# Side-chain swaps in a nanobody against a Rhodopseudomonas toxin

The target, a toxin from Rhodopseudomonas: MAHNRRISPKARVDLDAIWSFIAADSEKAADAMIEQITAAFAMLTDNPNAGRLRPEISAAVRSFPVKRYLIFYVAEASGIKIIRVLHGRQDRSRQDLAP

The starting nanobody, numbered sequentially along its chain: QVQLQESGGGLVQAGGSLRLSCAASGRTSSILSSGWYRQAPGKEREFVATINVLGSTNYADSVKGRFTISRDNAKNTVYLQMNSLKPEDTAVYYCAASPRYFPGYVEYPPESMDYWGQGTQVTVSS

Modelled complex:
């Protein structure tokens, strides 16, 4: 049975910022985006190798796209750890992708 | 389409502890925020604690440091650990949930919640 996912403090800040940005225009759309991203967290917990390896960032980091965002995560023995959730066009090599 | 079932209420001496549980069933994947509210006789239902899908929490000032909200995603169950109980904590406690995302820095009134349990009585005797 899949275990718990862990969401880093920086990823929580990322997701609050994504929600706030969209909610300025539509809270309904902002809620829908959070739902889509967290549904992807559940899928990745069950399928930790689904994301693309990003060795240019770190040996263990993977990414998975949801709409215009990328989920950055690592597989752990008991689940996954969500590192960051960033806009897909942001410079990923300059971001802090460590917990 | 979401059903909530509370359990764990009862009678307890002041200074004691209780743990409330709220099991969710139905379309639970649509829930982005959950919480606990309470209503004492003759008073309006009031905010106690919320937790969102990311694990961020918020608490009423009257319960901070004594109550802890938590969630077990595998069991679709939200908990309220109540320590250092006081007679003024006596109330019917309601579990609630919403498909809306509640950031952890805002207190949400009962009107913000979409789904409600039937309530469980907590009585704290002196």
């Amino acid at each position: 049975m899949a275990h718990n996912r862990r969401i880093s403090p920086k990823a929580r800040v990322d997701l609050d910022a994504i929600w706030s940005f969209i909610a300025a225009d539509s809270e309904k759309a902002a809620d829908a985006m959070i739902e889509q991203i967290t549904a992807a967290f559940a899928m990745l917990t069950d399928n930790p190798n689904a994301g693309r390896l990003r060795p240019e960032i770190s040996a263990a980091v993977r990414s998975f796209p949801v709409k215009r965002y990328l989920i950055f995560y690592v597989a752990e023995a008991s689940g996954i750890k969500i590192i960051r959730v960033l806009h897909g066009r942001q410079d990923r090599s300059r971001q802090d992708l460590a917990p | 389409q979401v059903q909530l079932q509370e359990s764990g209420g009862g009678l307890v001496q002041a200074g004691g502890s209780l743990r409330l549980s709220c099991a969710a069933s139905g379309r639970t994947s649509s829930i982005l925020s959950s919480g606990w509210y309470r209503q004492a006789p003759g008073k309006e239902r009031e905010f106690v604690a919320t937790i969102n899908v990311l694990g961020s929490t918020n608490y009423a000032d009257s319960v901070k440091g004594r109550f802890t909200i938590s969630r077990d995603n595998a069991k679709n169950t939200v908990y309220l650990q109540m320590n250092s109980l006081k007679p003024e904590d006596t109330a019917v406690y309601y579990c609630a949930a919403s498909p809306r995302y509640f950031p952890g820095y805002v207190e949400y009134p009962p009107e913000s919640m979409d789904y409600w349990g039937q309530g469980t009585q907590v009585t704290v005797s002196s």

All structures and binding outcomes described here were computed predictions, not measurements.

## Trial 1: Ser29Glu + Leu32His

In CDR1 of the starting design, the first parent, Ser29 grazed target Glu35, and Leu32 lay against target Asp31, Ile34 and Glu35. The double mutant looked like a step backward in predicted binding and was dropped. Glu29 had no steady partner, His32 only brushed Glu35, and binder Val53 left target Thr38, although CDR3 gained contacts with target Asp16. Lost packing or added negative charge beside an acidic helix may have been responsible.

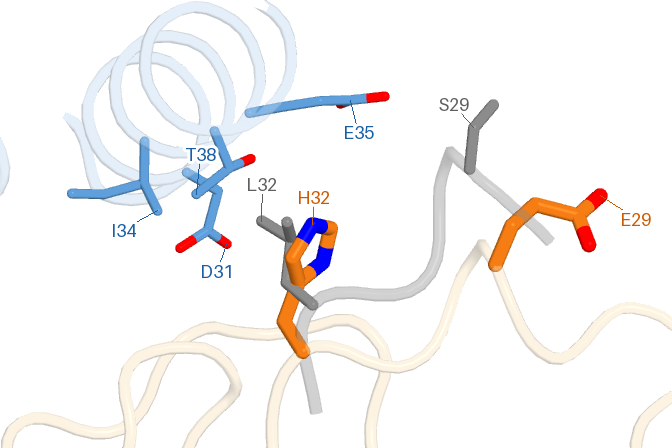
Leu32His and Ser29Glu, with old side chains gray, new ones orange, and target Asp31, Ile34, Glu35 and Thr38 blue. These views use one predicted model apiece and draw its polar contacts as dashes; the text follows the consensus of the predictions, so the two can differ.

## Trial 2: Ser30Arg + Pro99Gly + Arg100Trp

Ser30 and Pro99 lightly touched target Glu35 and Asp31, respectively, while Arg100 in CDR3 formed a salt bridge with target Glu27. The computed binding call was a large loss. The variant could not be placed reliably on the toxin. Removing the charge pair or loosening the loop with glycine could each have contributed.

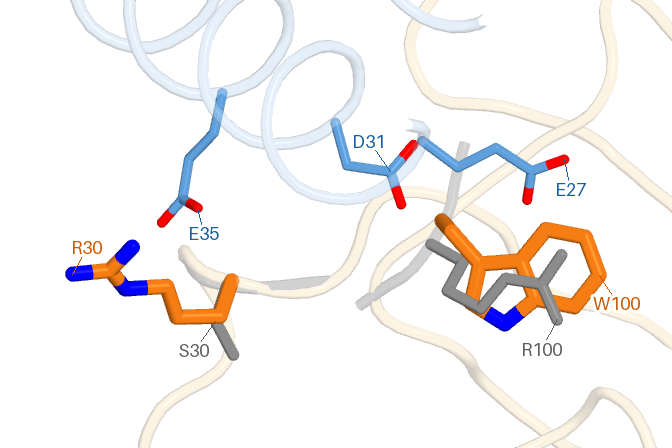
Arg100Trp and Ser30Arg laid onto the parent's pose, near target Glu27, Asp31 and Glu35.

## Trial 3: Arg100Tyr

This time only Arg100, the partner of target Glu27, was changed. Taken on its own, the swap appeared to disfavor predicted binding strongly. No dependable complex emerged. Tyrosine can donate a hydrogen bond but carries no positive charge, which suggested that arginine's charge or reach mattered near this acidic surface.

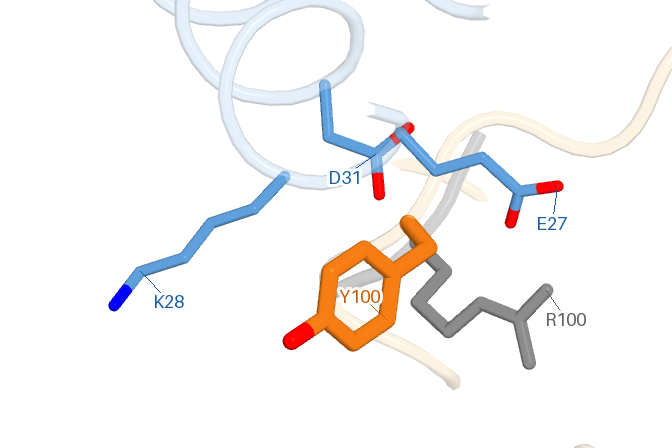
Arg100Tyr laid onto the parent's pose, near target Glu27, Lys28 and Asp31.

## Trial 4: Ser30Gly

Ser30 sat at the edge of the interface, just reaching target Glu35. In the predictions the mutant looked like a wash, and the parent was retained. Gly30 kept the same faint contact, so the serine hydroxyl probably contributed little.

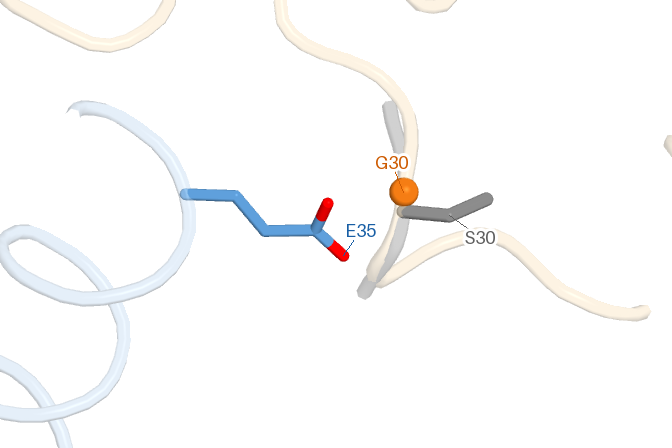
Ser30Gly beside target Glu35.

## Trial 5: Val53Glu

Val53 in CDR2 made a backbone hydrogen bond with target Arg5, on a strand, and rested on target Thr38, on a helix. The predicted binding call was a loss. Glu53 still met Thr38 but lost the bond to Arg5 and formed no salt bridge in its place. New contacts from binder Leu54 to target Thr38, and from CDR3 to target Asp16, did not compensate. Compact valine may have positioned the backbone better.

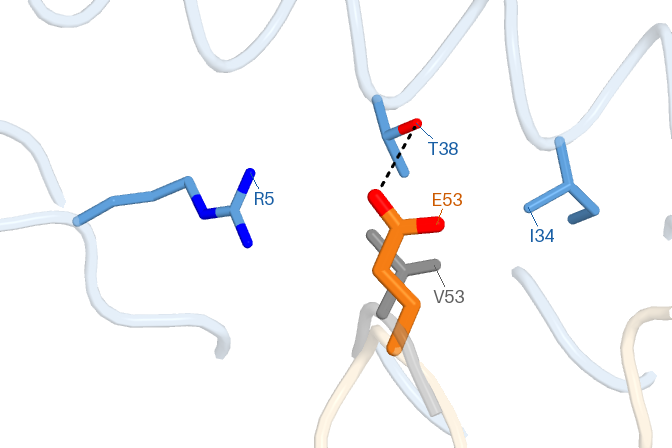
Val53Glu with target Arg5, Ile34 and Thr38.

## Trial 6: Leu32Tyr + Tyr101Arg

Leu32 covered target Asp31, Ile34 and Glu35. Tyr101 in CDR3 nestled against target Trp19 and Ile34, with a hydrogen bond to target Asp16 and a backbone one to Asp31. Together, the swaps appeared to disfavor modelled binding sharply. The variant's placement was uncertain. Arginine may have been a poor substitute for a ring on that hydrophobic patch, though its effect was not isolated.

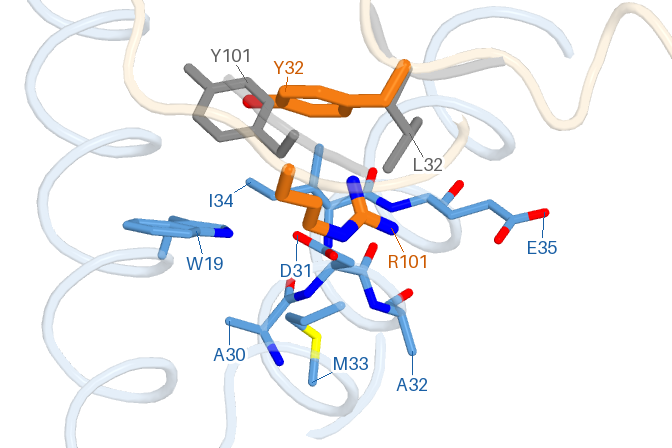
Tyr101Arg and Leu32Tyr laid onto the parent's pose, near target Trp19, Asp31, Ile34 and Glu35.

## Trial 7: Leu54Phe + Ser56Tyr + Tyr101Lys

Leu54 contacted target Ile7 and Leu15 and made a backbone hydrogen bond with target Arg12, which Ser56 skimmed. Tyr101 spanned the target helices bearing Trp19 and Ile34. The mutant looked like a long step backward in predicted binding. No trustworthy arrangement was found. Crowding by two new rings in CDR2 and loss of the Tyr101 ring were both plausible causes.

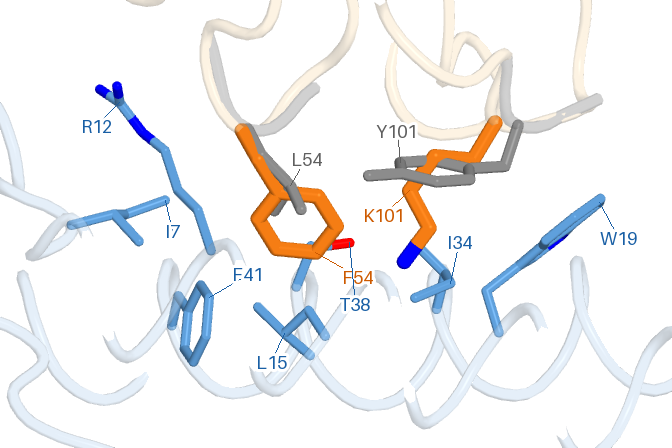
Tyr101Lys and Leu54Phe laid onto the parent's pose, near target Ile7, Leu15, Trp19 and Ile34.

## Trial 8: Tyr108Pro

Tyr108 in CDR3 had no lasting contact with the toxin. The computed binding call was a gain, and this variant became the parent. Pro108 had no steady partner either, so contacts did not explain the result. Proline restricts the backbone and might have steadied the loop.

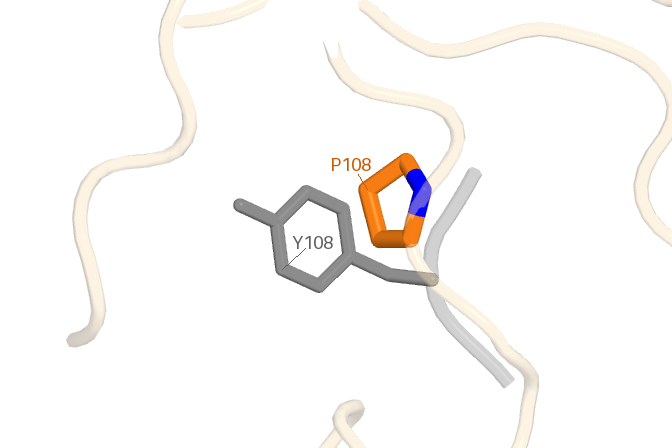
Tyr108Pro, with no target residue close enough to be drawn.

## Trial 9: Ser30Arg + Pro103Asp

Ser30 grazed target Glu35, and Pro103 in CDR3 lay against target Trp19. As a pair, the swaps appeared to disfavor predicted binding heavily. The complex was too uncertain to assign contacts. Aspartate would bring a charge to the tryptophan ring, near acidic target Asp16, but binder Arg30 may have shared the blame.

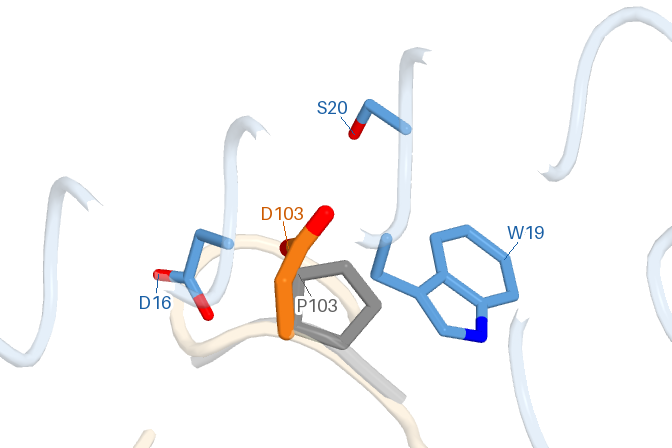
Pro103Asp with target Asp16, Trp19 and Ser20.

## Trial 10: Arg100Asn + Tyr101Phe

Arg100 paired with target Glu27, while Tyr101 bonded to target Asp16 and Asp31 and leaned on Trp19 and Ile34. In the predictions this mutant looked like a major setback. It had no reliable binding geometry. Both a charge and a hydroxyl were gone. Since replacing Arg100 alone had been costly in trial 3, the hydroxyl's value remained open.

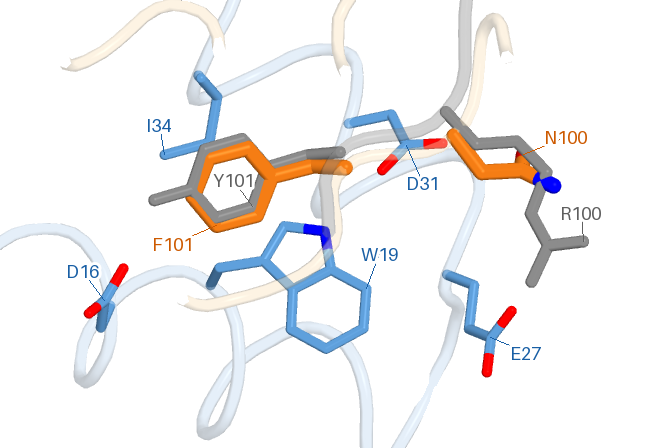
Tyr101Phe and Arg100Asn with target Asp16, Trp19, Glu27, Asp31 and Ile34.

## Trial 11: Ser30Asp

Ser30 made only its glancing contact with target Glu35. The predicted binding call was a large loss. The nanobody shifted, and Asp30 hydrogen-bonded to the backbone of target Arg5. Because glycine had been tolerated here, the likelier cause was the added carboxylate, perhaps repelled by Glu35, rather than the missing hydroxyl.

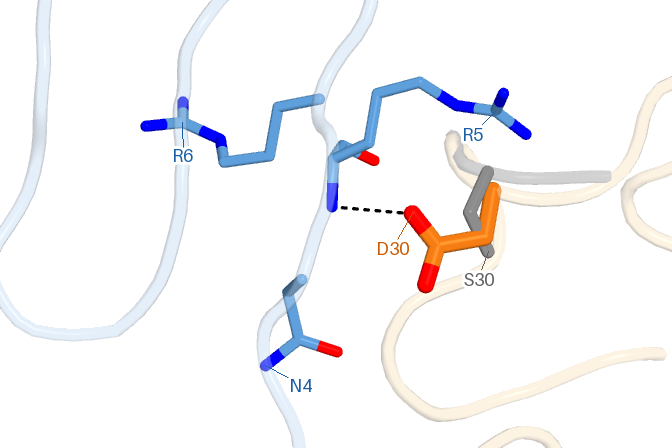
Ser30Asp, with the parent laid onto the variant's pose, near target Asn4, Arg5 and Arg6.

## Trial 12: Leu32Lys + Leu54Val

In this parent Leu32 rested on target Asp31 and Glu35. Leu54 met target Ile7 and Leu15 and made a backbone hydrogen bond with target Arg12. Taken together, the swaps appeared to favor predicted binding, and both joined Pro108 in the new parent.

Lys32 kept the packing and added a salt bridge to Glu35, while Val54 retained only Leu15. The nanobody shifted, bringing its Asn52 and Ser56 into hydrogen bonds with target Asp16 and its Pro103 against the same residue. Binder Val53 lost target Thr38, and binder Tyr101 lost its backbone bond to Asp31. The smaller valine may have let CDR2 settle toward Asp16, but neither swap was tried alone.

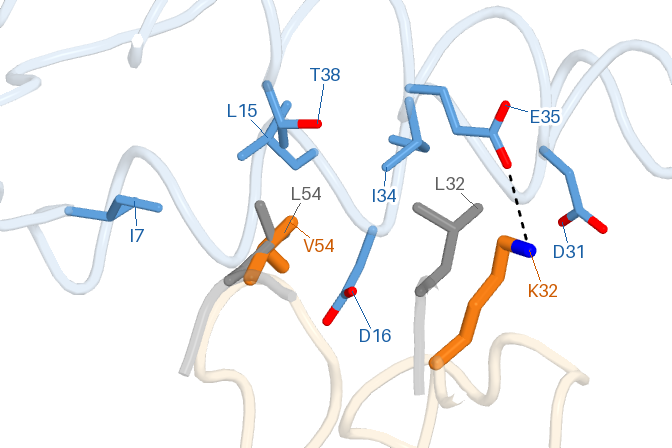
Leu54Val and Leu32Lys with target Ile7, Leu15, Asp16, Asp31 and Glu35.

## Trial 13: Gly55Ala + Gly104Leu

Gly55 brushed target Arg12, and Gly104 made a backbone hydrogen bond to target Asp16. The mutant looked like a steep step backward in modelled binding. Its position on the toxin was unresolved. Glycine permits tight turns and close approaches, and either new side chain might have prevented these.

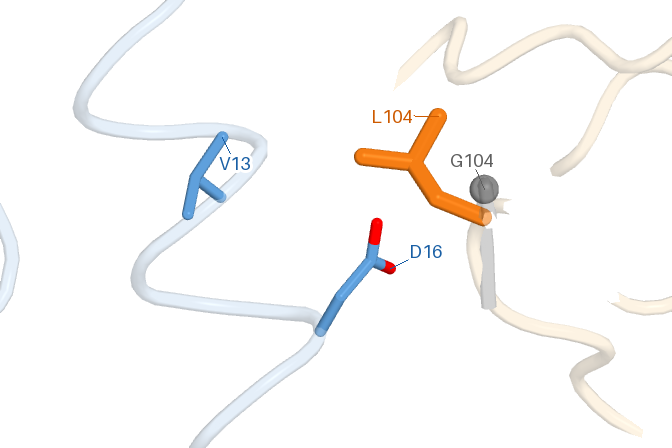
Gly104Leu with target Val13 and Asp16.

## Trial 14: Val54Asp

Val54 sat against target Leu15. The computed binding call was a large loss. No credible complex resulted. Aspartate is close to valine in size, so the likely problem was the cost of burying a charge against a hydrophobic surface, with acidic target Asp16 nearby.

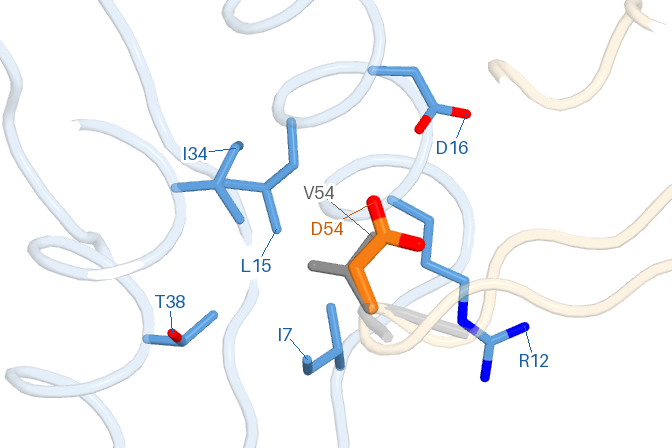
Val54Asp laid onto the parent's pose, near target Ile7, Arg12, Leu15 and Asp16.

## Trial 15: Lys32Asn + Tyr101Asn + Pro103Tyr

Lys32 lay along target Asp31 and paired with Glu35. Tyr101 and Pro103 both engaged target Asp16 and Trp19, with Tyr101 also reaching target Ile34. As a set, the swaps appeared to disfavor predicted binding strongly. The variant could not be positioned with confidence. Disrupted packing around Trp19 was a reasonable explanation, since one neighbor shrank and the other grew.

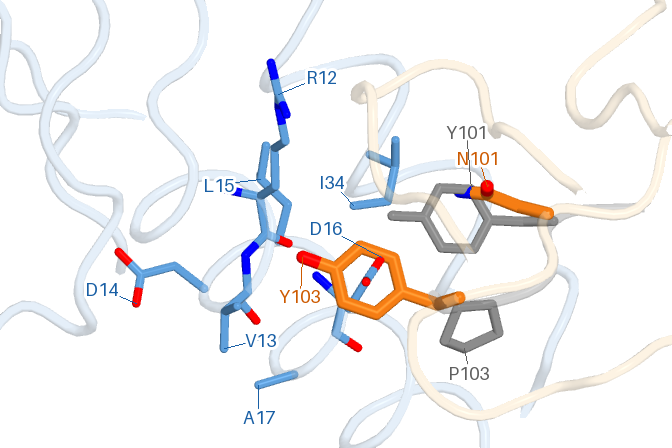
Pro103Tyr and Tyr101Asn laid onto the parent's pose, near target Arg12, Leu15, Asp16 and Ile34.

## Trial 16: Arg100Ala + Pro103Tyr + Gly104Lys

In this parent Arg100 only skimmed target Glu27. Pro103 lay on target Asp16 and Trp19, and the Gly104 backbone bonded to Asp16. The mutant looked far poorer in predicted binding. No reliable contacts could be read. Bulky residues may not have fitted where the loop approached the helix, and losing arginine may have added to the cost.

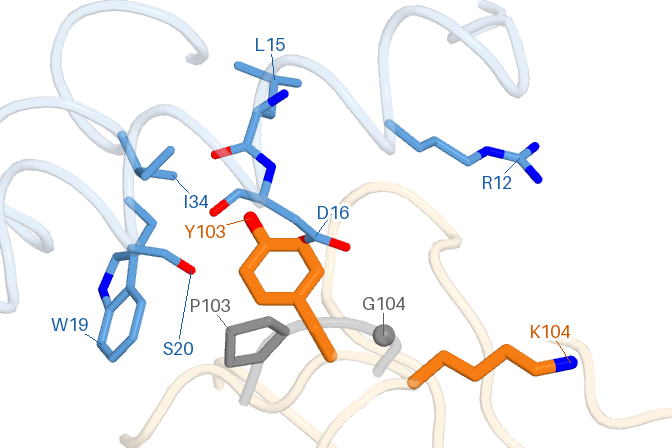
Pro103Tyr and Gly104Lys laid onto the parent's pose, near target Asp16, Trp19 and Ser20.

## Trial 17: Lys32Ser

Lys32 contacted target Asp31 and formed its salt bridge with target Glu35. The predicted binding call was essentially no change, and the parent kept lysine. Ser32 had no steady contact, but binder Arg100 regained its salt bridge with target Glu27. Either one charge pair offset the other, or the lysine's had been worth little.

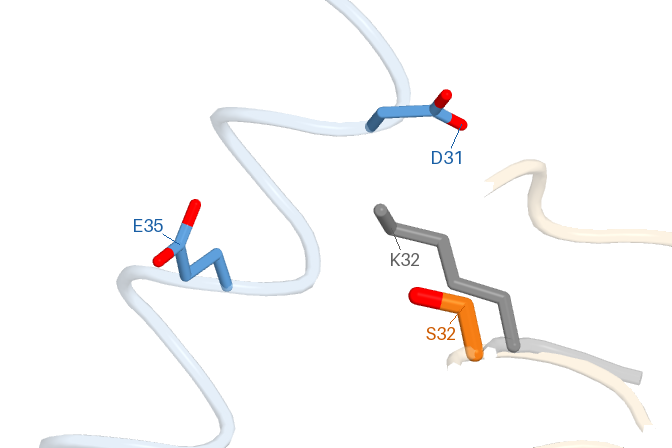
Lys32Ser with target Asp31 and Glu35.

## Trial 18: Lys32Tyr + Gly55Gln + Gly104His

Lys32 engaged target Asp31 and Glu35, Gly55 grazed target Arg12, and Gly104 bonded through its backbone to target Asp16. In combination, the swaps appeared to disfavor computed binding severely. Tyr32 lay on target Ile34 and Glu35 without a salt bridge, Gln55 rested on Arg12, and His104 kept the backbone bond while adding another hydrogen bond to Asp16. These contacts did not explain so large a loss. Strain from replacing the glycines was one possibility.

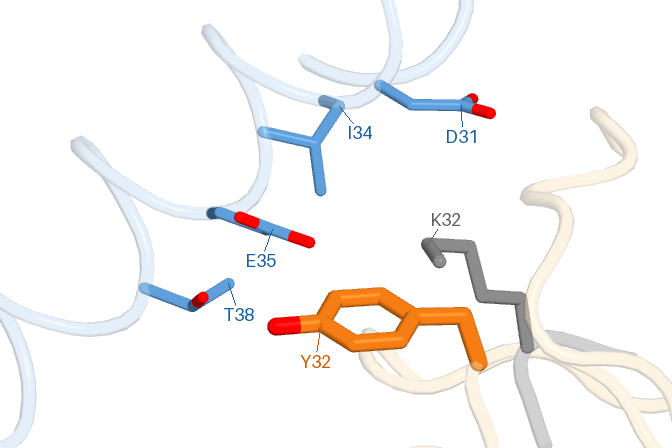
Lys32Tyr with target Asp31, Ile34, Glu35 and Thr38.

## Trial 19: Lys32Leu + Asn58Gly + Glu107Gln

Lys32 touched target Asp31 and paired with Glu35, whereas Asn58 in CDR2 and Glu107 in CDR3 had no steady target partners. The mutant looked like an improvement in predicted binding and became the parent. Leu32 kept the packing without the salt bridge, and binder Tyr101 recovered its backbone bond to Asp31. Removing a negative charge may have suited the acidic site, or glycine may have relaxed CDR2, but no single swap could be credited.

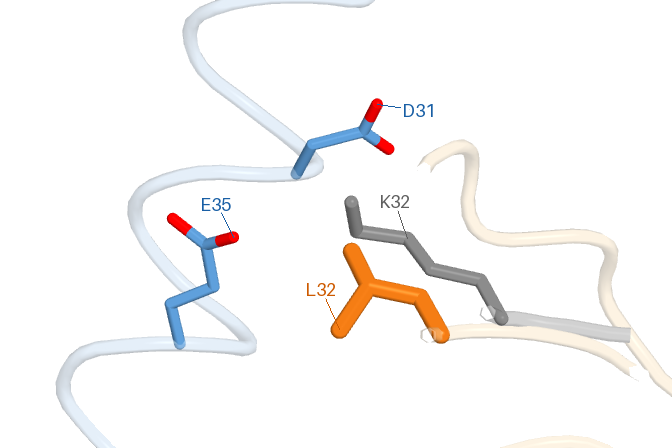
Lys32Leu with target Asp31 and Glu35.

## What the target wants from a binder

The best design came from trial 19: QVQLQESGGGLVQAGGSLRLSCAASGRTSSILSSGWYRQAPGKEREFVATINVVGSTGYADSVKGRFTISRDNAKNTVYLQMNSLKPEDTAVYYCAASPRYFPGYVQPPPESMDYWGQGTQVTVSS

It differed from the start by Leu54Val + Asn58Gly + Glu107Gln + Tyr108Pro. Its predicted binding was far better, and its interface was modelled with confidence.

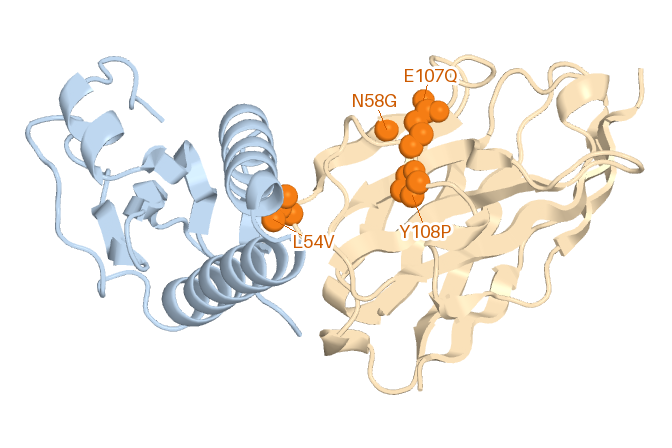
The final complex, with the target pale blue, the binder pale orange and side chains that differ from the start as orange spheres.

The predictions favored a binder gathered around target Asp16 and Trp19. Asp16 took hydrogen bonds from binder Asn52, Ser56, Tyr101 and the Gly104 backbone. The rings of binder Tyr101 and Pro103 covered Trp19, Tyr101 also reached target Asp31 and Ile34, and binder Tyr105 bonded to target Ser20.

Around that core, they favored arginine at binder position 100, facing target Glu27, and an aliphatic residue at 54, against target Leu15. Binder position 32 was more permissive, accommodating leucine, lysine or serine. Proline at 108 helped without any steady contact.

The predictions disfavored acidic residues at binder positions 30, 53 and 54, and tyrosine at 100, each shown by a single swap. Every variant that replaced binder Gly55, Tyr101, Pro103 or Gly104 fared far worse, so these are best kept, although each was changed only alongside other residues.